# Side-chain requirements of a minibinder against a Gins51 C-terminal domain-containing protein

A single phenylalanine lies among the leucines and polar residues of a helical site on the Gins51 C-terminal domain-containing protein of Parvarchaeum, the target of this 64-residue minibinder. All structures, and all judgements of whether a substitution helped or harmed binding, were computed rather than measured.

Target sequence: MITYSEFLRIRRQEQEDSRTITRLTDEMLEEMKEYIAINKNSLDEAKKLGDEHRIDEINTQIKNAISTLEQILNARMLKIASLAILNVDSEQAKMNMLSKERILFDNFLRLSKEHKSSIINEIKSIEPKKLQKVESDDNDREKVVIKVISDIPKFVWRNDKSYGPFTFPNIIEIDKDVADILIKSGKAESA

Starting binder sequence: SKKERIEYLKELLQAVMSFIASQGKRMKKQGGNPDPEDIELFKVLIKLAKLIIEKIEKLEKEMQ

Predicted starting complex, target first:
Amino acid sequence: MITYSEFLRIRRQEQEDSRTITRLTDEMLEEMKEYIAINKNSLDEAKKLGDEHRIDEINTQIKNAISTLEQILNARMLKIASLAILNVDSEQAKMNMLSKERILFDNFLRLSKEHKSSIINEIKSIEPKKLQKVESDDNDREKVVIKVISDIPKFVWRNDKSYGPFTFPNIIEIDKDVADILIKSGKAESA
Amino acid sequence: SKKERIEYLKELLQAVMSFIASQGKRMKKQGGNPDPEDIELFKVLIKLAKLIIEKIEKLEKEMQ
Repeated sequence: MITYSEFLRIRRQEQEDSRTITRLTDEMLEEMKEYIAINKNSLDEAKKLGDEHRIDEINTQIKNAISTLEQILNARMLKIASLAILNVDSEQAKMNMLSKERILFDNFLRLSKEHKSSIINEIKSIEPKKLQKVESDDNDREKVVIKVISDIPKFVWRNDKSYGPFTFPNIIEIDKDVADILIKSGKAESA
Repeated sequence: SKKERIEYLKELLQAVMSFIASQGKRMKKQGGNPDPEDIELFKVLIKLAKLIIEKIEKLEKEMQ
């Protein structure tokens, strides 16, 4: 039979490691539930006897067990959310999870993917920004509008012309030949 | 550091808030009778956001 000191041991293990989820099996959870159920039966017996000191003692034991179990499960829920968002190696972590926690993890993975897809769809649907042409002395060159996908440090291109720095996610108008290079390198995309 | 951990938790909270929005949209598409499993997940997401907020507040208080 599991004891209250085992509840405290399990909580301590979960709290000591902030990143990984500690192994907790469905059998262990059922043992913790059984501990609470046994104490509830003892409470009923103490009530029949009118033993007020025993009633208070058992109520405190039940309250402490439930509170500790909630702390364990809440700490684990935070880790499960973090693991799903970071897409960490879920096979090893899932071995440590309760059955209901694996379902929750899979739901968080689905929601994470749906959120990413929603943002990507919004990006794909962005209308080209109408840029008012700045009066420019460099009207001999074809210019195009690009979206910066990755921070680009300052660089010099042919004719010793300096470009950048450009920061994600800025939209810029730039010489076509430079734009083509930035797109080929994966640093930008056509607007 | 506690500052780095707070920043991480704020990013996690932002992700969870987006999950709440996405799950709310899913349930709205189901009309006036969302699946019970979707309602339960929505409740879990709200609880998770509350837990993250509480943890951020505790860490901020410890930095004072």

The binder's first helix lay against target Ala81, Ser82, Ile85, Leu111, Ser112 and His115, while its second covered the stretches from Asn74 to Leu78 and from Leu104 to Leu111, including Phe108. Each variant was made from, and compared with, the best design so far, termed the parent sequence.

## 1. Y8H/S18Q/F19V

The predicted effect of Y8H/S18Q/F19V on binding was strongly unfavorable. Binder Phe19 had spanned target Ile85, Leu111 and Ser112, whereas the smaller valine reached only Leu111, and His8 lost the tyrosine's hydrogen bond to Ser82. New hydrogen bonds from binder Gln18 and Ser22 to target His115 apparently could not compensate.

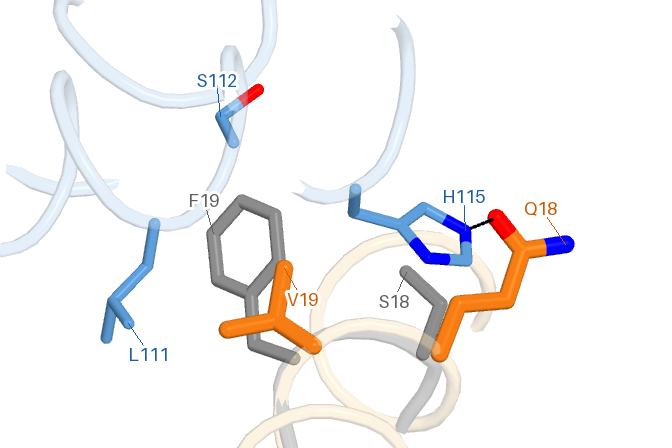
F19V and S18Q near target Leu111, Ser112 and His115, with old side chains in gray, new ones in orange and target residues in blue. Dashes in these pictures mark polar contacts in a single prediction; a bond that most other predictions lack is treated as absent in the text.

## 2. S22G/L41E/L51S

The modelled interface of S22G/L41E/L51S was far worse than that of the parent sequence, and no reliable binding arrangement emerged. Binder Leu41 had rested on target Asn107 and Leu111, and Leu51 on Asn74. Replacing both with polar residues, while introducing a helix-weakening glycine, plausibly undermined the packing.

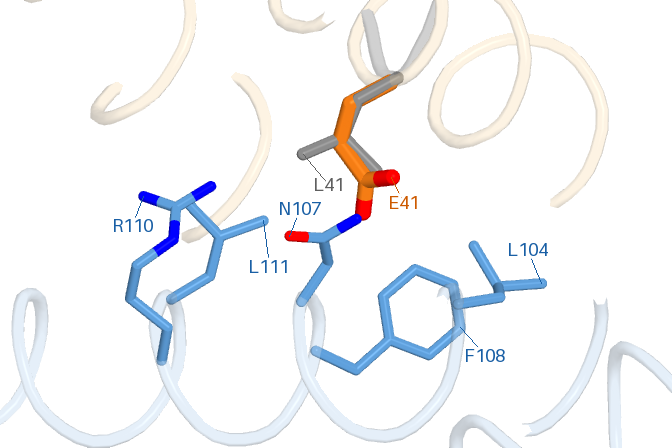
L41E, overlaid on the parent's pose, near target Leu104, Asn107, Phe108 and Leu111.

## 3. L12F/R26H/L51Q

With L12F/R26H/L51Q, predicted binding worsened sharply, and the binder could not be placed with confidence. Phenylalanine may have crowded target Ala81 and Ile85, where Leu12 had fitted, and Leu51 was again lost from beside Asn74. Any benefit of removing binder Arg26 from the similarly charged target Arg110 was hidden.

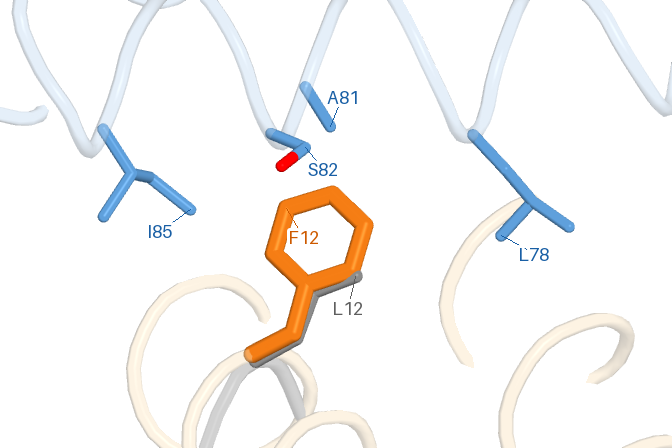
L12F, overlaid on the parent's pose, near target Leu78, Ala81, Ser82 and Ile85.

## 4. F19H/Q23N/L41F

Modelled with the target, F19H/Q23N/L41F seemed a much weaker binder and had no dependable pose. Binder Gln23 had only grazed the target, so suspicion fell on the two residues packed against target Leu111: Phe19 became more polar and Leu41 bulkier.

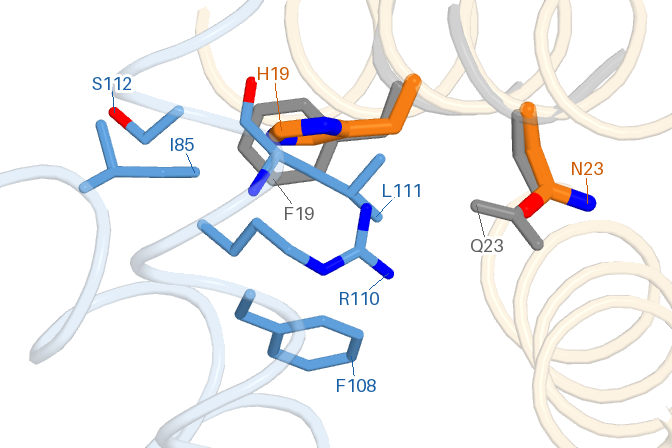
F19H and Q23N, overlaid on the parent's pose, near target Ile85, Arg110, Leu111 and Ser112.

## 5. L12Q

Introduced into the parent sequence, L12Q was predicted to loosen binding greatly. Leucine had packed against target Ala81 and Ile85, whereas glutamine merely brushed these residues and Ser82. In this background, the substitution appeared to surrender hydrophobic contact without securing a hydrogen bond in return.

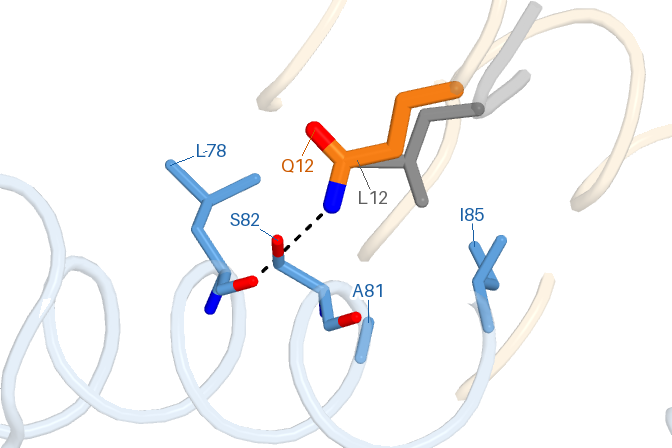
L12Q beside target Leu78, Ala81, Ser82 and Ile85.

## 6. L41V/K47Q/L48F

For L41V/K47Q/L48F, the computed effect was highly unfavorable, leaving the binder's position unresolved. Binder Leu48 had nestled among target Met77, Leu78 and Phe108, where a rigid ring might not fit. Lys47, hydrogen-bonded to target Asn74, and Leu41 were replaced simultaneously, so the cause remained uncertain.

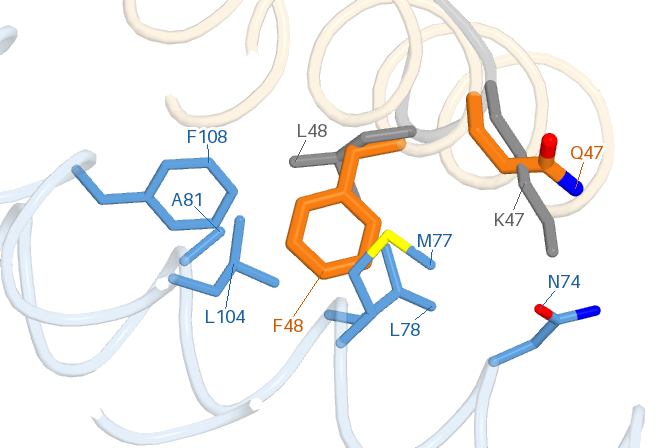
L48F and K47Q, overlaid on the parent's pose, near target Asn74, Met77, Leu78 and Phe108.

## 7. F19Y

The F19Y interface was predicted to be worse than that of the parent sequence. Tyrosine retained the packing on target Ile85, Leu111 and Ser112 and added a hydrogen bond to Ser112, so the contacts did not explain the decline. Stripping water from the hydroxyl may have cost more than the bond returned.

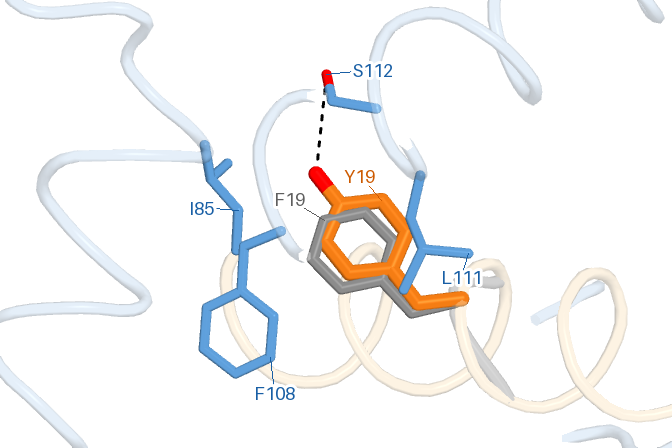
F19Y beside target Ile85, Phe108, Leu111 and Ser112.

## 8. Y8R/L41V/V44S

With Y8R/L41V/V44S, predicted binding improved, and this variant became the parent sequence. Arg8 lost the hydrogen bond to target Ser82, Val41 kept Asn107 but released Leu111, and Ser44 still touched Leu104. Binder Leu12 and Leu45 also lost packing on target Ala81 and Leu111, respectively.

The gains lay elsewhere: binder Gln23 hydrogen-bonded to target Arg110, Arg26 packed against that same arginine, and Glu37 met Ile103. The smaller residues at 41 and 44 may have let this end settle closer, although no substitution was isolated.

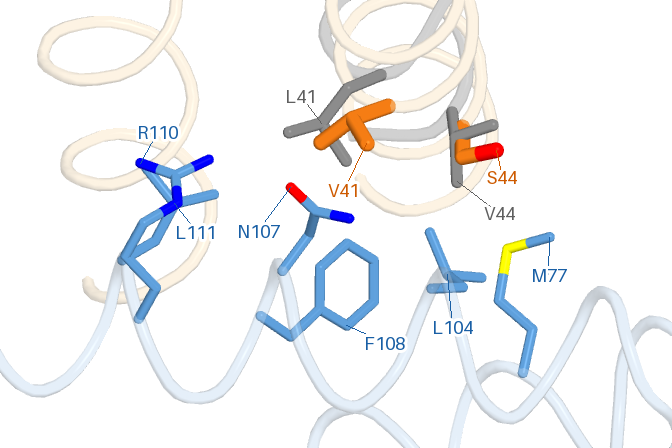
L41V and V44S near target Leu104, Asn107, Phe108 and Leu111.

## 9. E37D/L51Y/I52N

In the modelled complex, E37D/L51Y/I52N appeared a far weaker binder. Binder Glu37 had packed on target Ile103 and hydrogen-bonded to Asn107, but the shorter aspartate held neither. Tyr51 extended from target Asn74 onto Ala75 and Leu78, while Asn52 set a polar amide against Leu78 in place of isoleucine. The binder shifted, and its Ser44 left target Leu104, suggesting a poorly seated second helix.

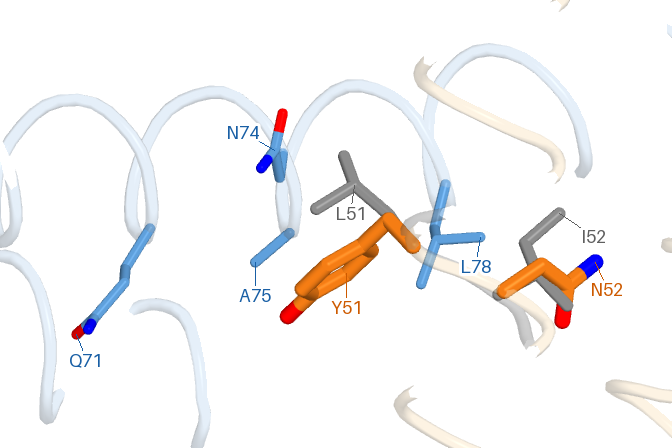
L51Y and I52N near target Gln71, Asn74, Ala75 and Leu78.

## 10. S18A

Built into the parent sequence, S18A tightened predicted binding and was carried forward. Both serine and alanine made only glancing contact with target His115, so the interface offered no clear explanation. Alanine's greater helix propensity may have steadied the first helix.

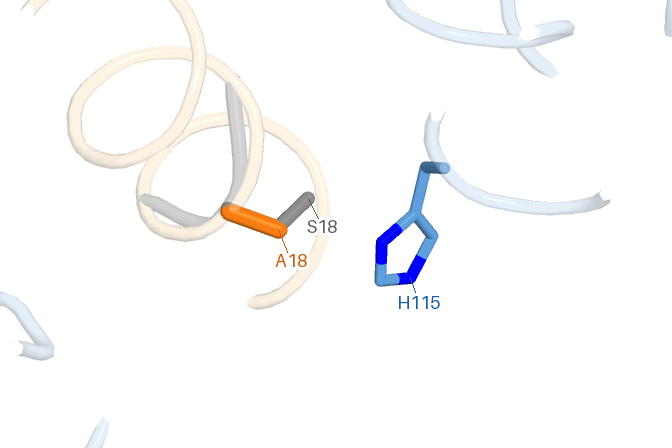
S18A beside target His115.

## 11. A18Q/R26N/I52W

The expected effect of A18Q/R26N/I52W was markedly unfavorable, and no trustworthy pose was obtained. Tryptophan may have been too large for the place Ile52 occupied against target Leu78. The variant also gave up the helix-favoring Ala18 and the long Arg26 side chain that had lain against target Arg110.

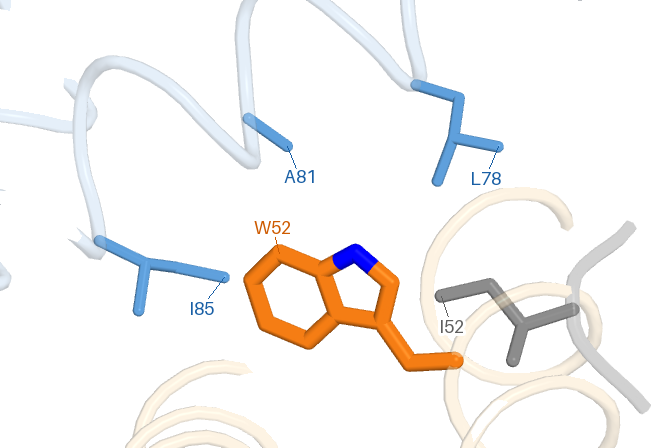
I52W near target Leu78, Ala81 and Ile85.

## 12. L12E/L13F/E37R

The computed interface of L12E/L13F/E37R was much poorer than that of the parent sequence, with no settled placement. Glu12 would bring a charge near the largely nonpolar target Leu78, Ala81 and Ile85, which Leu12 now touched only lightly. Arg37 replaced the glutamate that engaged target Ile103 and Asn107, whereas binder Leu13 had no persistent target contact to lose.

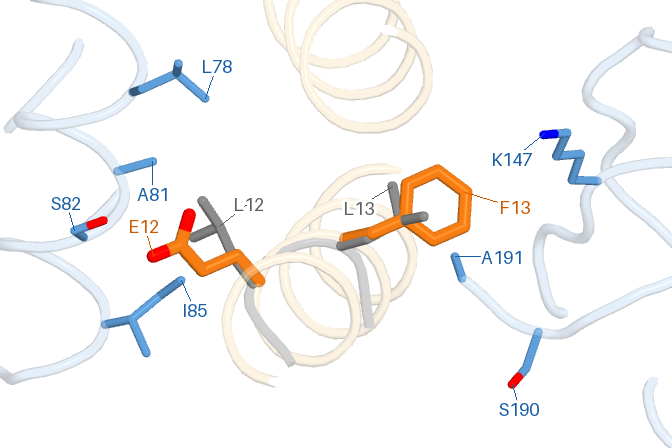
L12E and L13F, overlaid on the parent's pose, with target Leu78, Ala81, Ser82, Ile85 and Lys147.

## 13. L12K/L13Y/F19S

With L12K/L13Y/F19S, predicted binding deteriorated severely, and the complex could not be modelled reliably. Serine could hardly fill the space that binder Phe19 occupied against target Ile85, Leu111 and Ser112, and Lys12 again put a charge near nonpolar surface. Either might have sufficed, and Tyr13 could not be assessed separately.

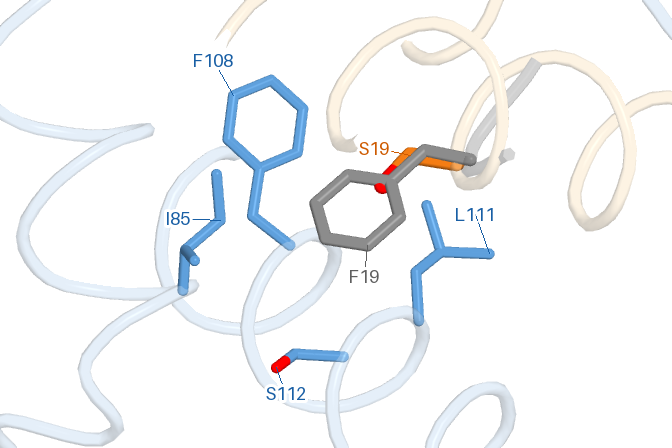
F19S, overlaid on the parent's pose, near target Ile85, Phe108, Leu111 and Ser112.

## 14. L12Q

Modelled in this later background, L12Q seemed a weaker binder than the parent sequence, though by less than in variant 5. Where leucine had made only light contacts, glutamine now hydrogen-bonded to target Ser82 and packed on Ile85, and binder Leu48 gained Ala81. These contacts did not account for the loss, which may reflect the cost of partly burying an amide.

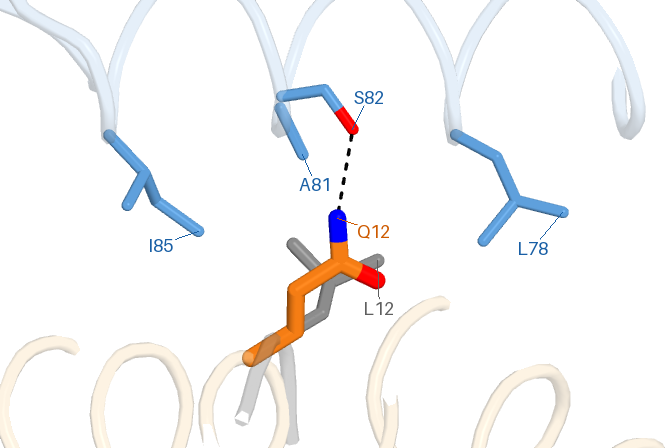
L12Q beside target Leu78, Ala81, Ser82 and Ile85.

## 15. R5Q/L12Q/S22I

Engineered into the parent sequence, R5Q/L12Q/S22I strengthened predicted binding and was retained. Gln12 repeated its contacts with target Ser82 and Ile85, and neither residue at binder position 5 held the target. Whereas Ser22 had skimmed the surface, Ile22 packed on target Leu111, Glu114 and His115, and binder Gln23 also reached Leu111. Since L12Q alone was unfavorable, the added hydrophobic bulk at 22 was the likeliest source of the gain, although R5Q could not be excluded.

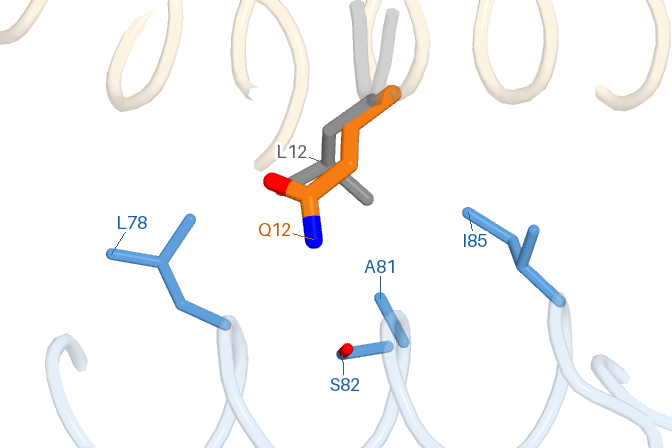
L12Q, in the triple variant, beside target Leu78, Ala81, Ser82 and Ile85.

## The resulting design and the preferences of the target

Variant 15 was the best design overall. It carried R5Q/Y8R/L12Q/S18A/S22I/L41V/V44S, had a confidently modelled interface, and was predicted to bind far better than the starting design.

Final binder sequence: SKKEQIERLKEQLQAVMAFIAIQGKRMKKQGGNPDPEDIEVFKSLIKLAKLIIEKIEKLEKEMQ

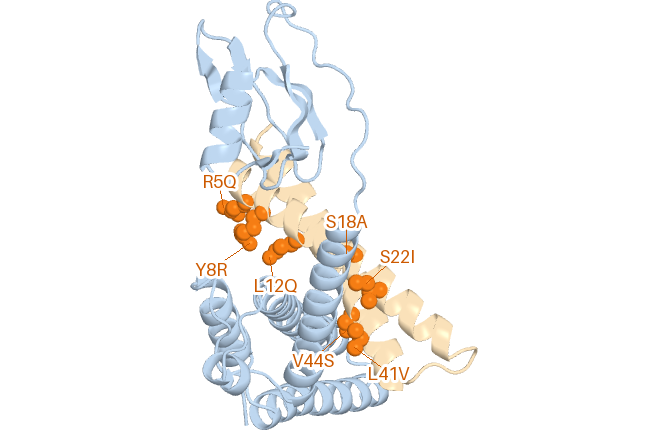
The final complex, with the target in pale blue, the binder in pale orange and side chains differing from the start as orange spheres.

On the binder's first helix, the predictions favored phenylalanine at 19 against target Ile85, Leu111 and Ser112, alanine at 18 beside His115 and, less certainly, isoleucine at 22 over Leu111, Glu114 and His115. Gln23 supplied a hydrogen bond to target Arg110. Position 12 preferred leucine in both direct comparisons, so the retained glutamine was better regarded as tolerated than beneficial.

On the second helix, the favored designs kept aliphatic Leu45, Leu48 and Ile52 over the patch formed by target Met77, Leu78 and Phe108. Flanking these were Lys47 and Leu51 at target Asn74, Glu37 at Ile103 and Asn107, and small residues at 41 and 44.

The predictions argued against replacing Phe19, even with tyrosine, and against trading nonpolar packing for a hydrogen bond alone. Charges at 12, aromatic rings at 12, 41, 48, 51 or 52, and replacements of Glu37 also appeared only in much weaker models, although always alongside other substitutions.